# An antibody Fv against a bacterial COP-associated protein

The binder covers a surface of the bacterial COP-associated protein made of a charged helix, the stretch that follows it to the C-terminus, and a loop near the N-terminus. All structures and binding effects described here come from computation, not from measurement.

Target sequence: MKTLKIKGMSCQHCVKSVKKALEEIEGISNVAVDLQTGEATFEETRPVDGSIIREKIQKAGYELG

Starting antibody: VH: QVQLVQSGAEVKKPGSSVKVSCKASGGTFEGGLLSWVRQAPGQGLEWMGWIRPHHGDANYAQKFQGRVIITADESSNTAYMELNSLKSEDTAVYYCAKRVFTETYSGGYTTYKIRDIWGQGTMVTVSS VL: DIVLTQTPLSLPVSLGDQASISCRSSQSLEDSFGENSLHWYLQKPGQSPKLLIYKASNRASGVPDRFSGSGSGTDFTLKISRVEAEDLGVYFCSQTWDINPITFGAGTKLELK

Here is the predicted structure of the unmutated complex.
Amino acid sequence: MKTLKIKGMSCQHCVKSVKKALEEIEGISNVAVDLQTGEATFEETRPVDGSIIREKIQKAGYELG
Amino acid sequence: QVQLVQSGAEVKKPGSSVKVSCKASGGTFEGGLLSWVRQAPGQGLEWMGWIRPHHGDANYAQKFQGRVIITADESSNTAYMELNSLKSEDTAVYYCAKRVFTETYSGGYTTYKIRDIWGQGTMVTVSS
Amino acid sequence: DIVLTQTPLSLPVSLGDQASISCRSSQSLEDSFGENSLHWYLQKPGQSPKLLIYKASNRASGVPDRFSGSGSGTDFTLKISRVEAEDLGVYFCSQTWDINPITFGAGTKLELK
């Protein structure tokens, strides 16, 4: 299980968008996003390059903490 | 290629409002942020706020809170910035800007090329 | 708000000179993956700003290799190895580490002596 800090989330719509963005990455599963803490948690079924994660989050309109 | 095309120049009286449009041409708004930035004559860049066009949620700089409304209409690929209660200090060029991610497939992975696009700017002059 | 301080504010040069512009941030712009959300723009007279460097050191598409960006954390530098006439204008740094709000430096005017 890995945890990411996501900046720029302000509502439940943001939670859904971040969850969708992470779920689109091959090798990521069991995504949960918590608006109050600004954290996303997930499992890697295979190693995923952090640059791919960063780009997906940034494309969705957010930033990594 | 996506371009941002803004509405034409406006001359306004103090106390009135202005609504500037920003249309995506040659593509659609993708995910991400569309920002509004202004530049008073001879001055630097001042961020006003952004919108996520797919969501409609917006965030504003504290200086403009209560006076600015940023909206987007996905069906027309157009974003809007409305500034109310205009003052002479609001005389500026107003820009919309967006970071664009282009998918590239390499080595079995998706990666992204990054570009910024800026509208041509809209001069808003506030004078009595 | 994250404050970006550019130095110098004015940089007179001769064509062919090397130029160096500094941007200092009031806090670190580095994320947990080591990436710095600091970007450089050039605005030529009468034009919109154009992205030159994103994330501290990556050249945007179409930007000549005489432009380079470096730095991390709080201190960033834009260098031009040999200034050409088309490089004249105002250079801004900008940060997206915190998008509430996004902020800009005050600008550095690159101009002929």
């Amino acid at each position: 299980m890995k945890t990411l800090k996501i900046k720029g989330m302000s509502c439940q719509h943001c939670v859904k968008s971040v969850k969708k963005a992470l779920e689109e990455i091959e090798g990521i599963s069991n995504v949960a996003v918590d608006l109050q803490t600004g954290e996303a948690t997930f499992e890697e079924t295979r190693p995923v390059d952090g640059s791919i994660i960063r780009e997906k989050i940034q494309k969705a309109g957010y930033e990594l903490g | 290629q996506v371009q941002l095309v803004q509405s034409g120049a406006e001359v306004k009286k103090p106390g009135s409002s202005v609504k500037v449009s920003c249309k995506a041409s040659g593509g659609t708004f993708e995910g991400g942020l569309l920002s509004w930035v202004r530049q008073a004559p001879g001055q630097g860049l001042e961020w006003m706020g952004w919108i996520r066009p797919h969501h409609g949620d917006a965030n504003y700089a504290q200086k403009f809170q209560g006076r600015v409304i940023i909206t987007a209409d996905e069906s027309s690929n157009t974003a809007y910035m409305e500034l109310n209660s205009l003052k002479s200090e609001d005389t500026a060029v107003y820009y919309c800007a967006k970071r664009v991610f282009t998918e590239t497939y390499s080595g079995g992975y998706t990666t992204y090329k990054i570009r910024d696009i800026w509208g041509q700017g809209t001069m808003v002059t506030v004078s009595s | 708000d994250i404050v970006l301080t550019q130095t110098p504010l004015s940089l007179p040069v001769s064509l062919g000179d090397q130029a160096s512009i500094s941007c200092r941030s009031s806090q670190s712009l580095e994320d947990s993956f080591g990436e710095n959300s600091l970007h450089w723009y050039l605005q030529k007279p009468g034009q919109s700003p154009k992205l030159l460097i994103y994330k501290a050191s990556n050249r945007a598409s179409g930007v000549p290799d005489r432009f380079s960006g470096s730095g991390s954390g709080t201190d960033f530098t834009l260098k031009i190895s040999r200034v050409e006439a088309e490089d004249l204008g105002v250079y801004f740094c900008s940060q997206t580490w915190d998008i509430n709000p996004i902020t800009f430096g005050a600008g550095t005017k690159l101009e002929l002596k």

Residues are numbered sequentially along each chain, not by an antibody numbering scheme. Each mutant is compared with the parent sequence, meaning the best design up to that point.

## Heavy-chain CDR3 and CDR1

What would you expect from heavy-chain Tyr109→Gly, which removes a CDR3 ring that has no steady contact with the target?

Result: Expect roughly unchanged binding. Glycine makes no steady contact either, so the ring probably contributes little in this design. The parent sequence keeps its tyrosine.

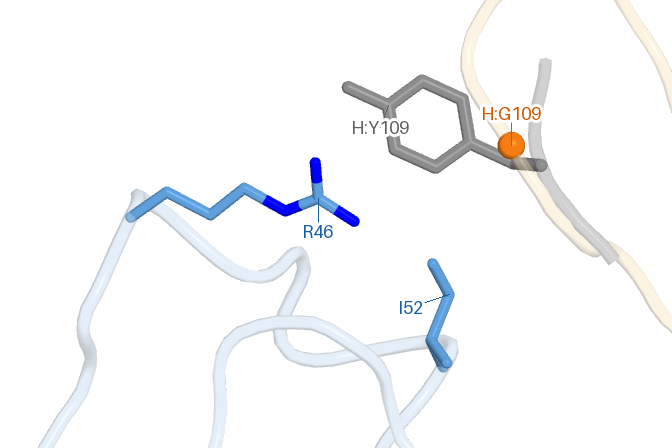
Heavy-chain Tyr109→Gly near target Arg46 and Ile52, with the old side chain in gray, the new residue in orange and the target's residues in blue. These views use one predicted model apiece and draw its polar contacts as dashes; only those that persist from model to model count as bonds in the text.

In CDR1, heavy-chain Gly31 grazes target Lys59, and Gly32 forms a backbone-to-backbone hydrogen bond with it. If the binder carried Gly31→Ser + Gly32→Arg, would binding get stronger?

Result: No, it is predicted to weaken, and the mutant has no reliable pose. Replacing both glycines may crowd or stiffen the loop, but neither swap can be blamed individually.

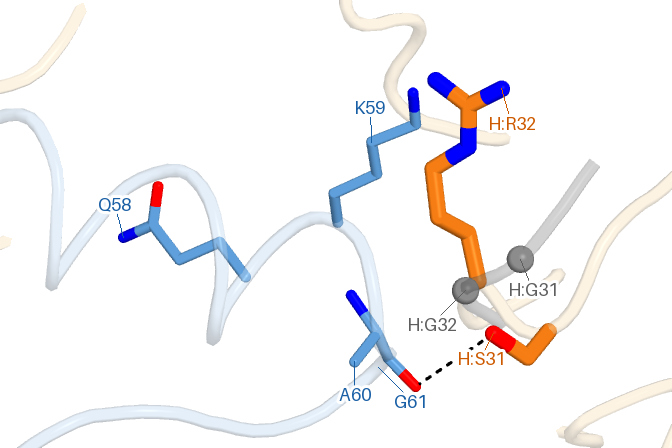
Heavy-chain Gly31→Ser + Gly32→Arg beside target Gln58, Lys59, Ala60 and Gly61.

What does heavy-chain Gly31→Glu do to binding, where the glycine only brushes target Lys59?

Result: Improvement, as predicted by the model. Glutamate packs against target Lys59 and Ala60 and forms a salt bridge with the lysine. That charge pair likely outweighs the loss of packing between light-chain Trp97 and target Lys7. The swap joins the parent sequence.

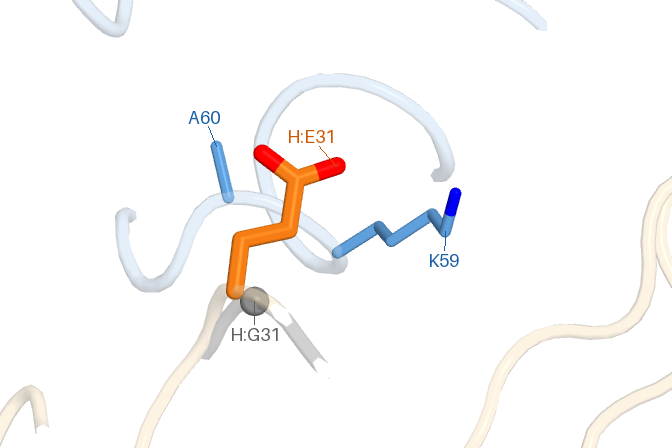
Heavy-chain Gly31→Glu with target Lys59 and Ala60.

What would you expect from heavy-chain Glu31→Lys, which reverses the charge that pairs with target Lys59?

Result: Expect weaker binding, likely. The salt bridge disappears, and the new lysine sits near target Lys20, where the like charges probably repel. Heavy-chain Asp57 gains a hydrogen bond to target Ser10 and light-chain Trp97 regains its packing, apparently without compensating. Glu31 stays.

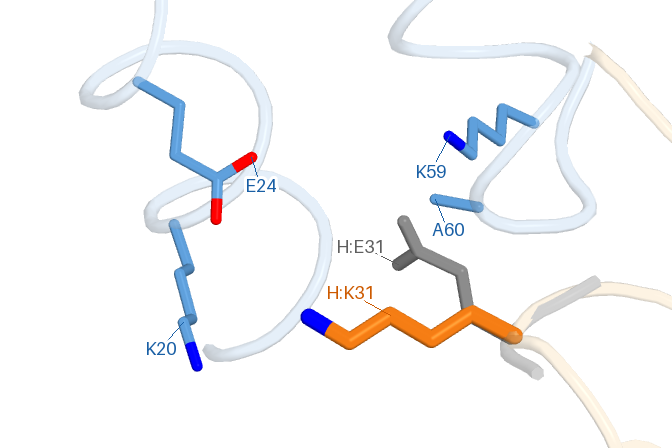
Heavy-chain Glu31→Lys among target Lys20, Glu24, Lys59 and Ala60.

## Aromatic contacts along the target helix

Light-chain Phe33, in CDR1, rests on a nonpolar patch of target Leu4, Gly50, Ile53 and Leu64. Would Phe33→Tyr strengthen binding?

Result: Yes, it is predicted to get stronger, and the swap is carried forward. Tyrosine keeps the aromatic ring and the contacts with Leu4, Gly50 and Leu64. The Ile53 contact drops out, as does the backbone bond from heavy-chain Gly32 to target Lys59. With no new bond to the hydroxyl, the contacts do not explain the gain.

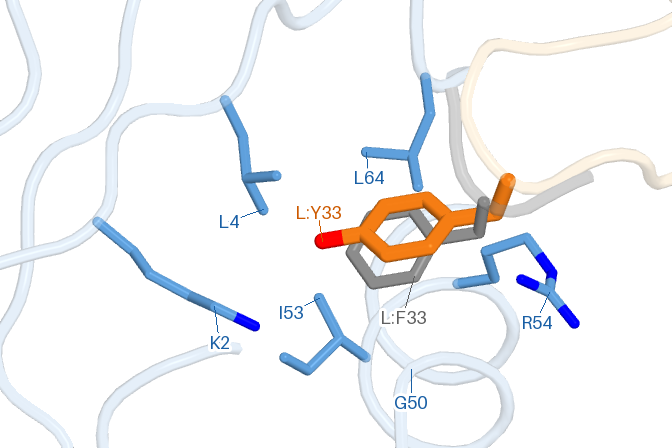
Light-chain Phe33→Tyr with target Leu4, Gly50, Ile53 and Leu64.

Heavy-chain Tyr112, in CDR3, lies across target Glu55, Lys56 and Lys59. What verdict describes the effect of Tyr112→Ser?

Result: Decline, by prediction. Serine retains only Glu55, through packing and a backbone hydrogen bond. Heavy-chain Glu103 forms a salt bridge with target Lys59, while Glu31 loses its own. A broad ring probably covers the long hydrocarbon stems of these charged residues better than serine can. Tyr112 is retained.

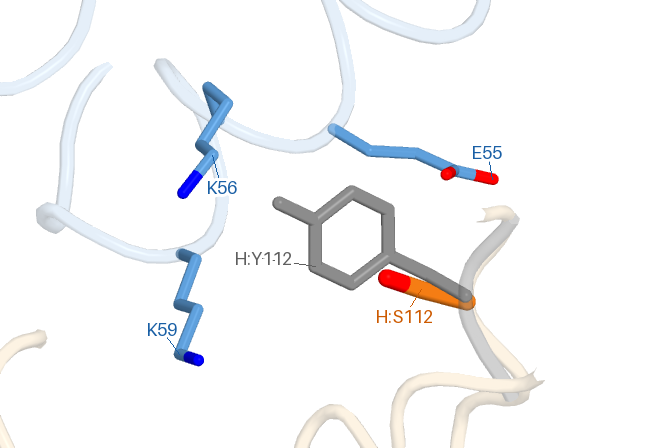
Heavy-chain Tyr112→Ser with target Glu55, Lys56 and Lys59.

## The helix end and the loop around target Gly61

Heavy-chain Gly32 now lightly touches target Lys59, Ala60 and Gly61. What would you expect from Gly32→Ala?

Result: Expect much weaker binding. Alanine makes the backbone bond to target Lys59, and heavy-chain Ile114 gains contact with target Glu55, but Glu31 loses both its packing and its salt bridge with Lys59. Even a methyl group may shift this loop enough to displace its neighbor. The parent sequence keeps glycine.

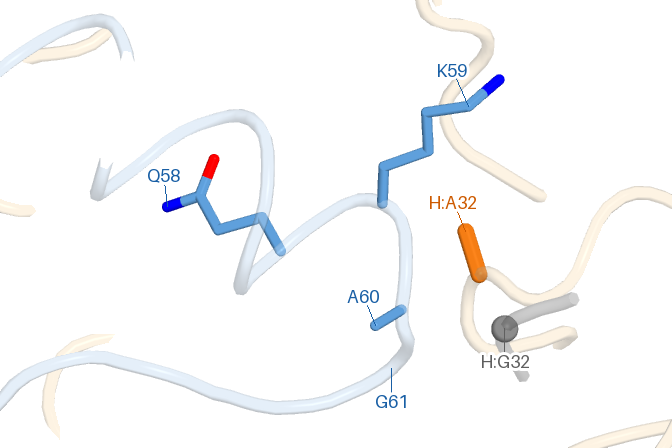
Heavy-chain Gly32→Ala beside target Gln58, Lys59, Ala60 and Gly61.

Heavy-chain Arg52, in CDR2, hydrogen-bonds to the backbone of target Gly8 and Gly61 and packs against Tyr62. Would Arg52→Ser make binding stronger?

Result: No, it is predicted to weaken greatly, and no trustworthy pose emerges. Arginine's long side chain and multiple hydrogen-bond donors link two target loops, a span serine is presumably too short to cover. The swap is dropped.

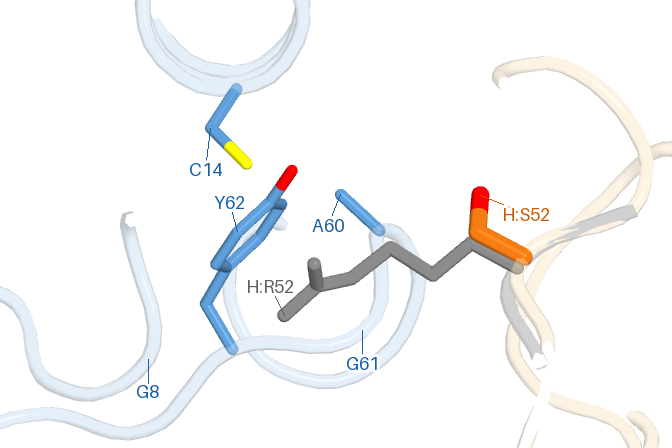
Heavy-chain Arg52→Ser, laid onto the parent's pose, with target Gly8, Gly61 and Tyr62.

What follows from heavy-chain Arg52→Phe, which puts a ring at that same site between target Gly8, Gly61 and Tyr62?

Result: Decline, and a steep one in the prediction, again without a dependable pose. Phenylalanine supplies bulk, but its side chain cannot donate hydrogen bonds. Taken with serine, this suggests that the site needs both reach and donors. Arg52 stays.

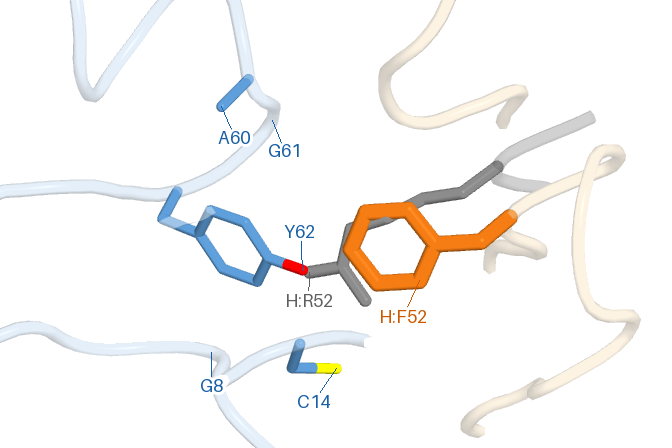
Heavy-chain Arg52→Phe with target Gly8, Gly61 and Tyr62.

What would you expect from heavy-chain Gly32→Ser + Tyr112→Arg, replacing both the glycine beside target residues 59 to 61 and the ring over target Glu55, Lys56 and Lys59?

Result: Expect far weaker binding, with no well-defined pose. Serine may disturb the loop as alanine seems to, and arginine could be repelled by the two lysines. Their separate effects are unknown, and neither swap is kept.

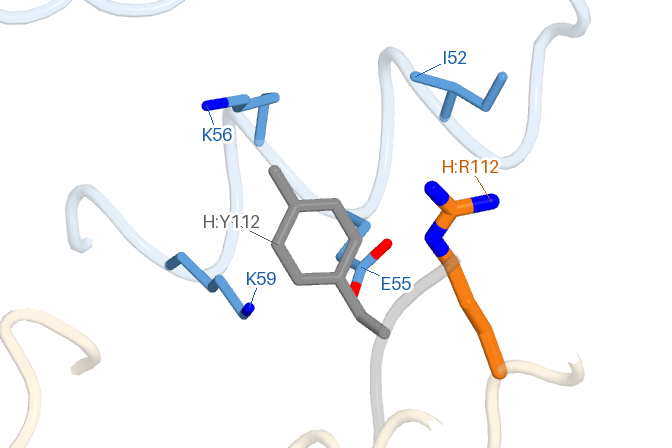
Heavy-chain Tyr112→Arg, one of the two swaps, with target Ile52, Glu55, Lys56 and Lys59.

## Around target Gln58 and Lys59

Light-chain Ser37, in CDR1, makes only glancing contact with target Gln58 and Glu63. If the binder carried Ser37→Asp, would binding get stronger?

Result: No, a large weakening is predicted. Aspartate places a negative charge near target Glu63, a likely source of repulsion, and heavy-chain Glu31 loses its salt bridge with target Lys59. Serine remains.

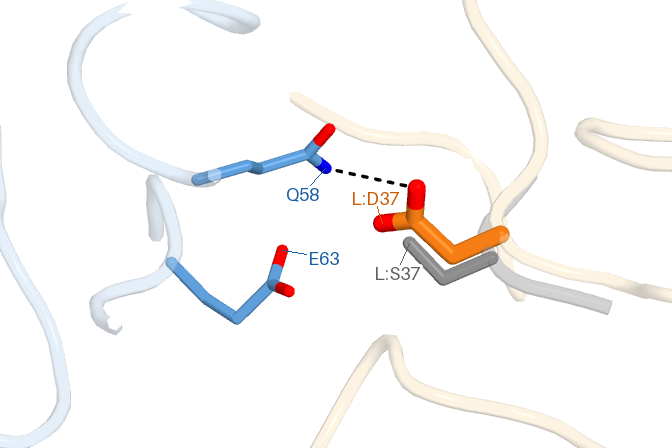
Light-chain Ser37→Asp with target Gln58 and Glu63.

Heavy-chain Phe101, in CDR3, packs against target Gln58 and Lys59. What is the consequence of Phe101→Thr?

Result: Decline, as computed. Threonine touches Lys59 but no longer Gln58, and the heavy-chain Glu31 salt bridge is lost. The ring may both cover the helix and help position Lys59 for that bridge. The parent sequence is unchanged.

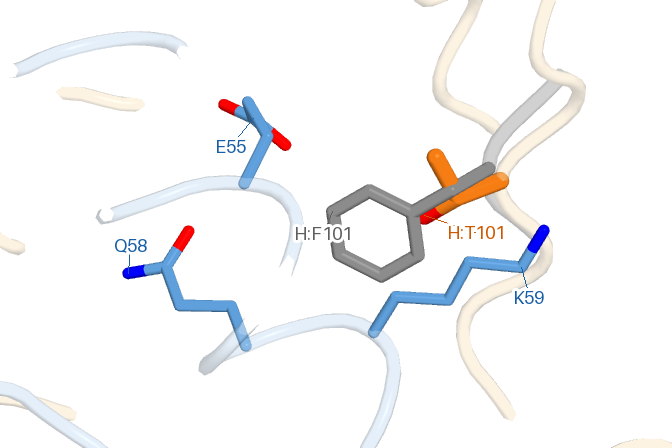
Heavy-chain Phe101→Thr with target Glu55, Gln58 and Lys59.

What would you expect from heavy-chain Phe101→Leu, which keeps a nonpolar side chain at the contact with target Gln58 and Lys59?

Result: Expect much weaker binding, a larger drop than with threonine. Leucine packs against Glu55 and Lys59 and misses Gln58. Heavy-chain Gly32 regains its backbone bond, but Glu31 loses its salt bridge and its packing on target Lys59 and Ala60. The flat ring's shape seems to matter beyond hydrophobicity alone, and Phe101 stays.

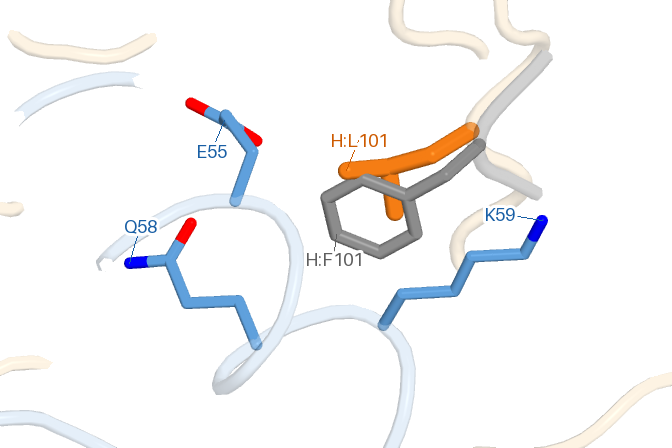
Heavy-chain Phe101→Leu with target Glu55, Gln58 and Lys59.

Heavy-chain Glu31 packs against target Lys59 and Ala60 and pairs with the lysine's charge. Would Glu31→Asn strengthen binding?

Result: No, it is predicted to weaken instead. The shorter, neutral asparagine only skims those residues, although the backbone bond from heavy-chain Gly32 returns. Glycine, lysine and asparagine all trail glutamate, suggesting that this site favors a negative charge with enough reach. Glu31 is kept.

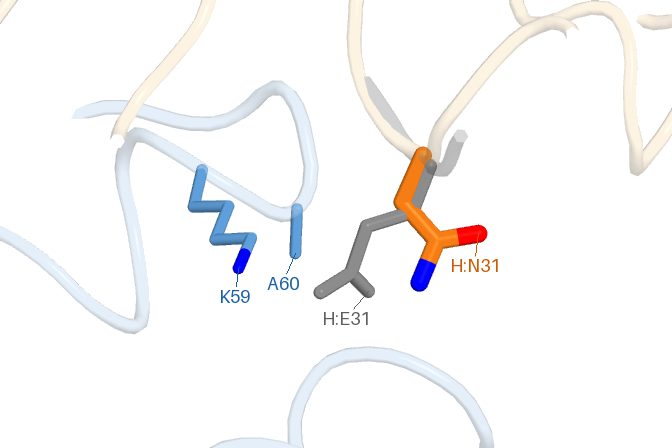
Heavy-chain Glu31→Asn with target Lys59 and Ala60.

## Heavy-chain CDR1 and the light-chain framework

Heavy-chain Leu33 rests against target Gly61, while light-chain Tyr54, in the framework, has no steady target contact. What verdict describes heavy-chain Leu33→Arg + light-chain Tyr54→Arg?

Result: Improvement, and the predicted gain is large. Heavy-chain Arg33 keeps the Gly61 packing, hydrogen-bonds to that residue's backbone and forms a salt bridge with target Glu63. Light-chain Arg54 makes no steady contact.

Elsewhere, heavy-chain Gly32 recovers its backbone bond, Arg52 gains packing on target Gly61, and His55 hydrogen-bonds to target His13. Heavy-chain Glu31 loses contact with target Ala60, and light-chain Lys55 loses a salt bridge with target Glu55. Arg33's new bonds are a plausible explanation, but neither swap is tested alone. Both are carried forward.

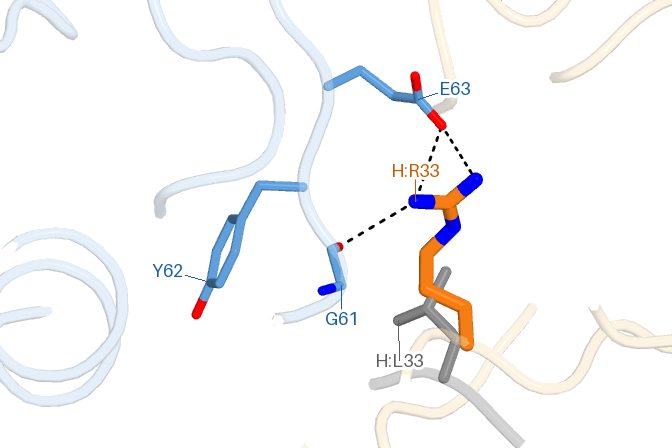
Heavy-chain Leu33→Arg with target Gly61, Tyr62 and Glu63.

## The whole interface

The best design overall carries heavy-chain Gly31→Glu + Leu33→Arg and light-chain Phe33→Tyr + Tyr54→Arg. It is predicted to bind far better than the starting antibody, and its interface is modelled with confidence.

Final antibody: VH: QVQLVQSGAEVKKPGSSVKVSCKASGGTFEEGRLSWVRQAPGQGLEWMGWIRPHHGDANYAQKFQGRVIITADESSNTAYMELNSLKSEDTAVYYCAKRVFTETYSGGYTTYKIRDIWGQGTMVTVSS VL: DIVLTQTPLSLPVSLGDQASISCRSSQSLEDSYGENSLHWYLQKPGQSPKLLIRKASNRASGVPDRFSGSGSGTDFTLKISRVEAEDLGVYFCSQTWDINPITFGAGTKLELK

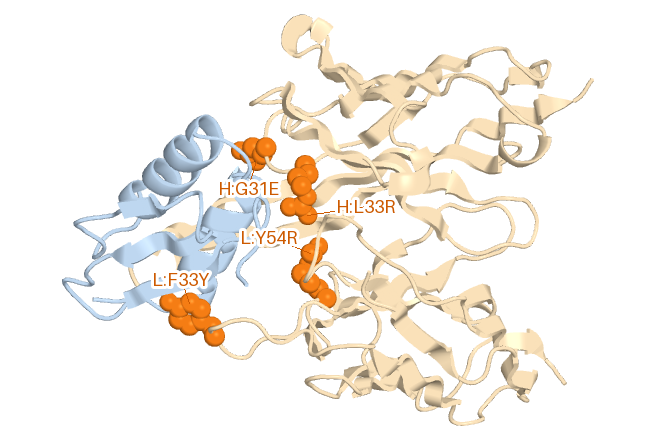
The final complex, with the target in pale blue, the binder in pale orange and the side chains that differ from the start as orange spheres.

What does this target want from a binder?

Along the target helix, the predictions favor aromatic rings at heavy-chain 101 and 112, a glutamate at heavy-chain 31 to pair with target Lys59, and glycine beside it at 32. On the nonpolar patch around target Leu4 and Leu64, they prefer tyrosine to phenylalanine at light-chain 33.

At the loops, they favor long hydrogen-bond donors. Heavy-chain Arg52 links target Gly8 and Gly61. Heavy-chain Arg33, introduced together with light-chain Arg54, reaches target Gly61 and Glu63.

The final model also includes contacts whose value is untested in that design. Heavy-chain Arg99 pairs with target Glu63, light-chain Asp31 and Glu35 pair with target Arg54, and heavy-chain Tyr109 now reaches target Arg46 and Ile52.

The predictions argue against a positive or neutral residue at heavy-chain 31, a side chain at heavy-chain 32, and an acid at light-chain 37 near target Glu63. They also disfavor replacing heavy-chain Arg52 or trading the rings at heavy-chain 101 and 112 for smaller side chains.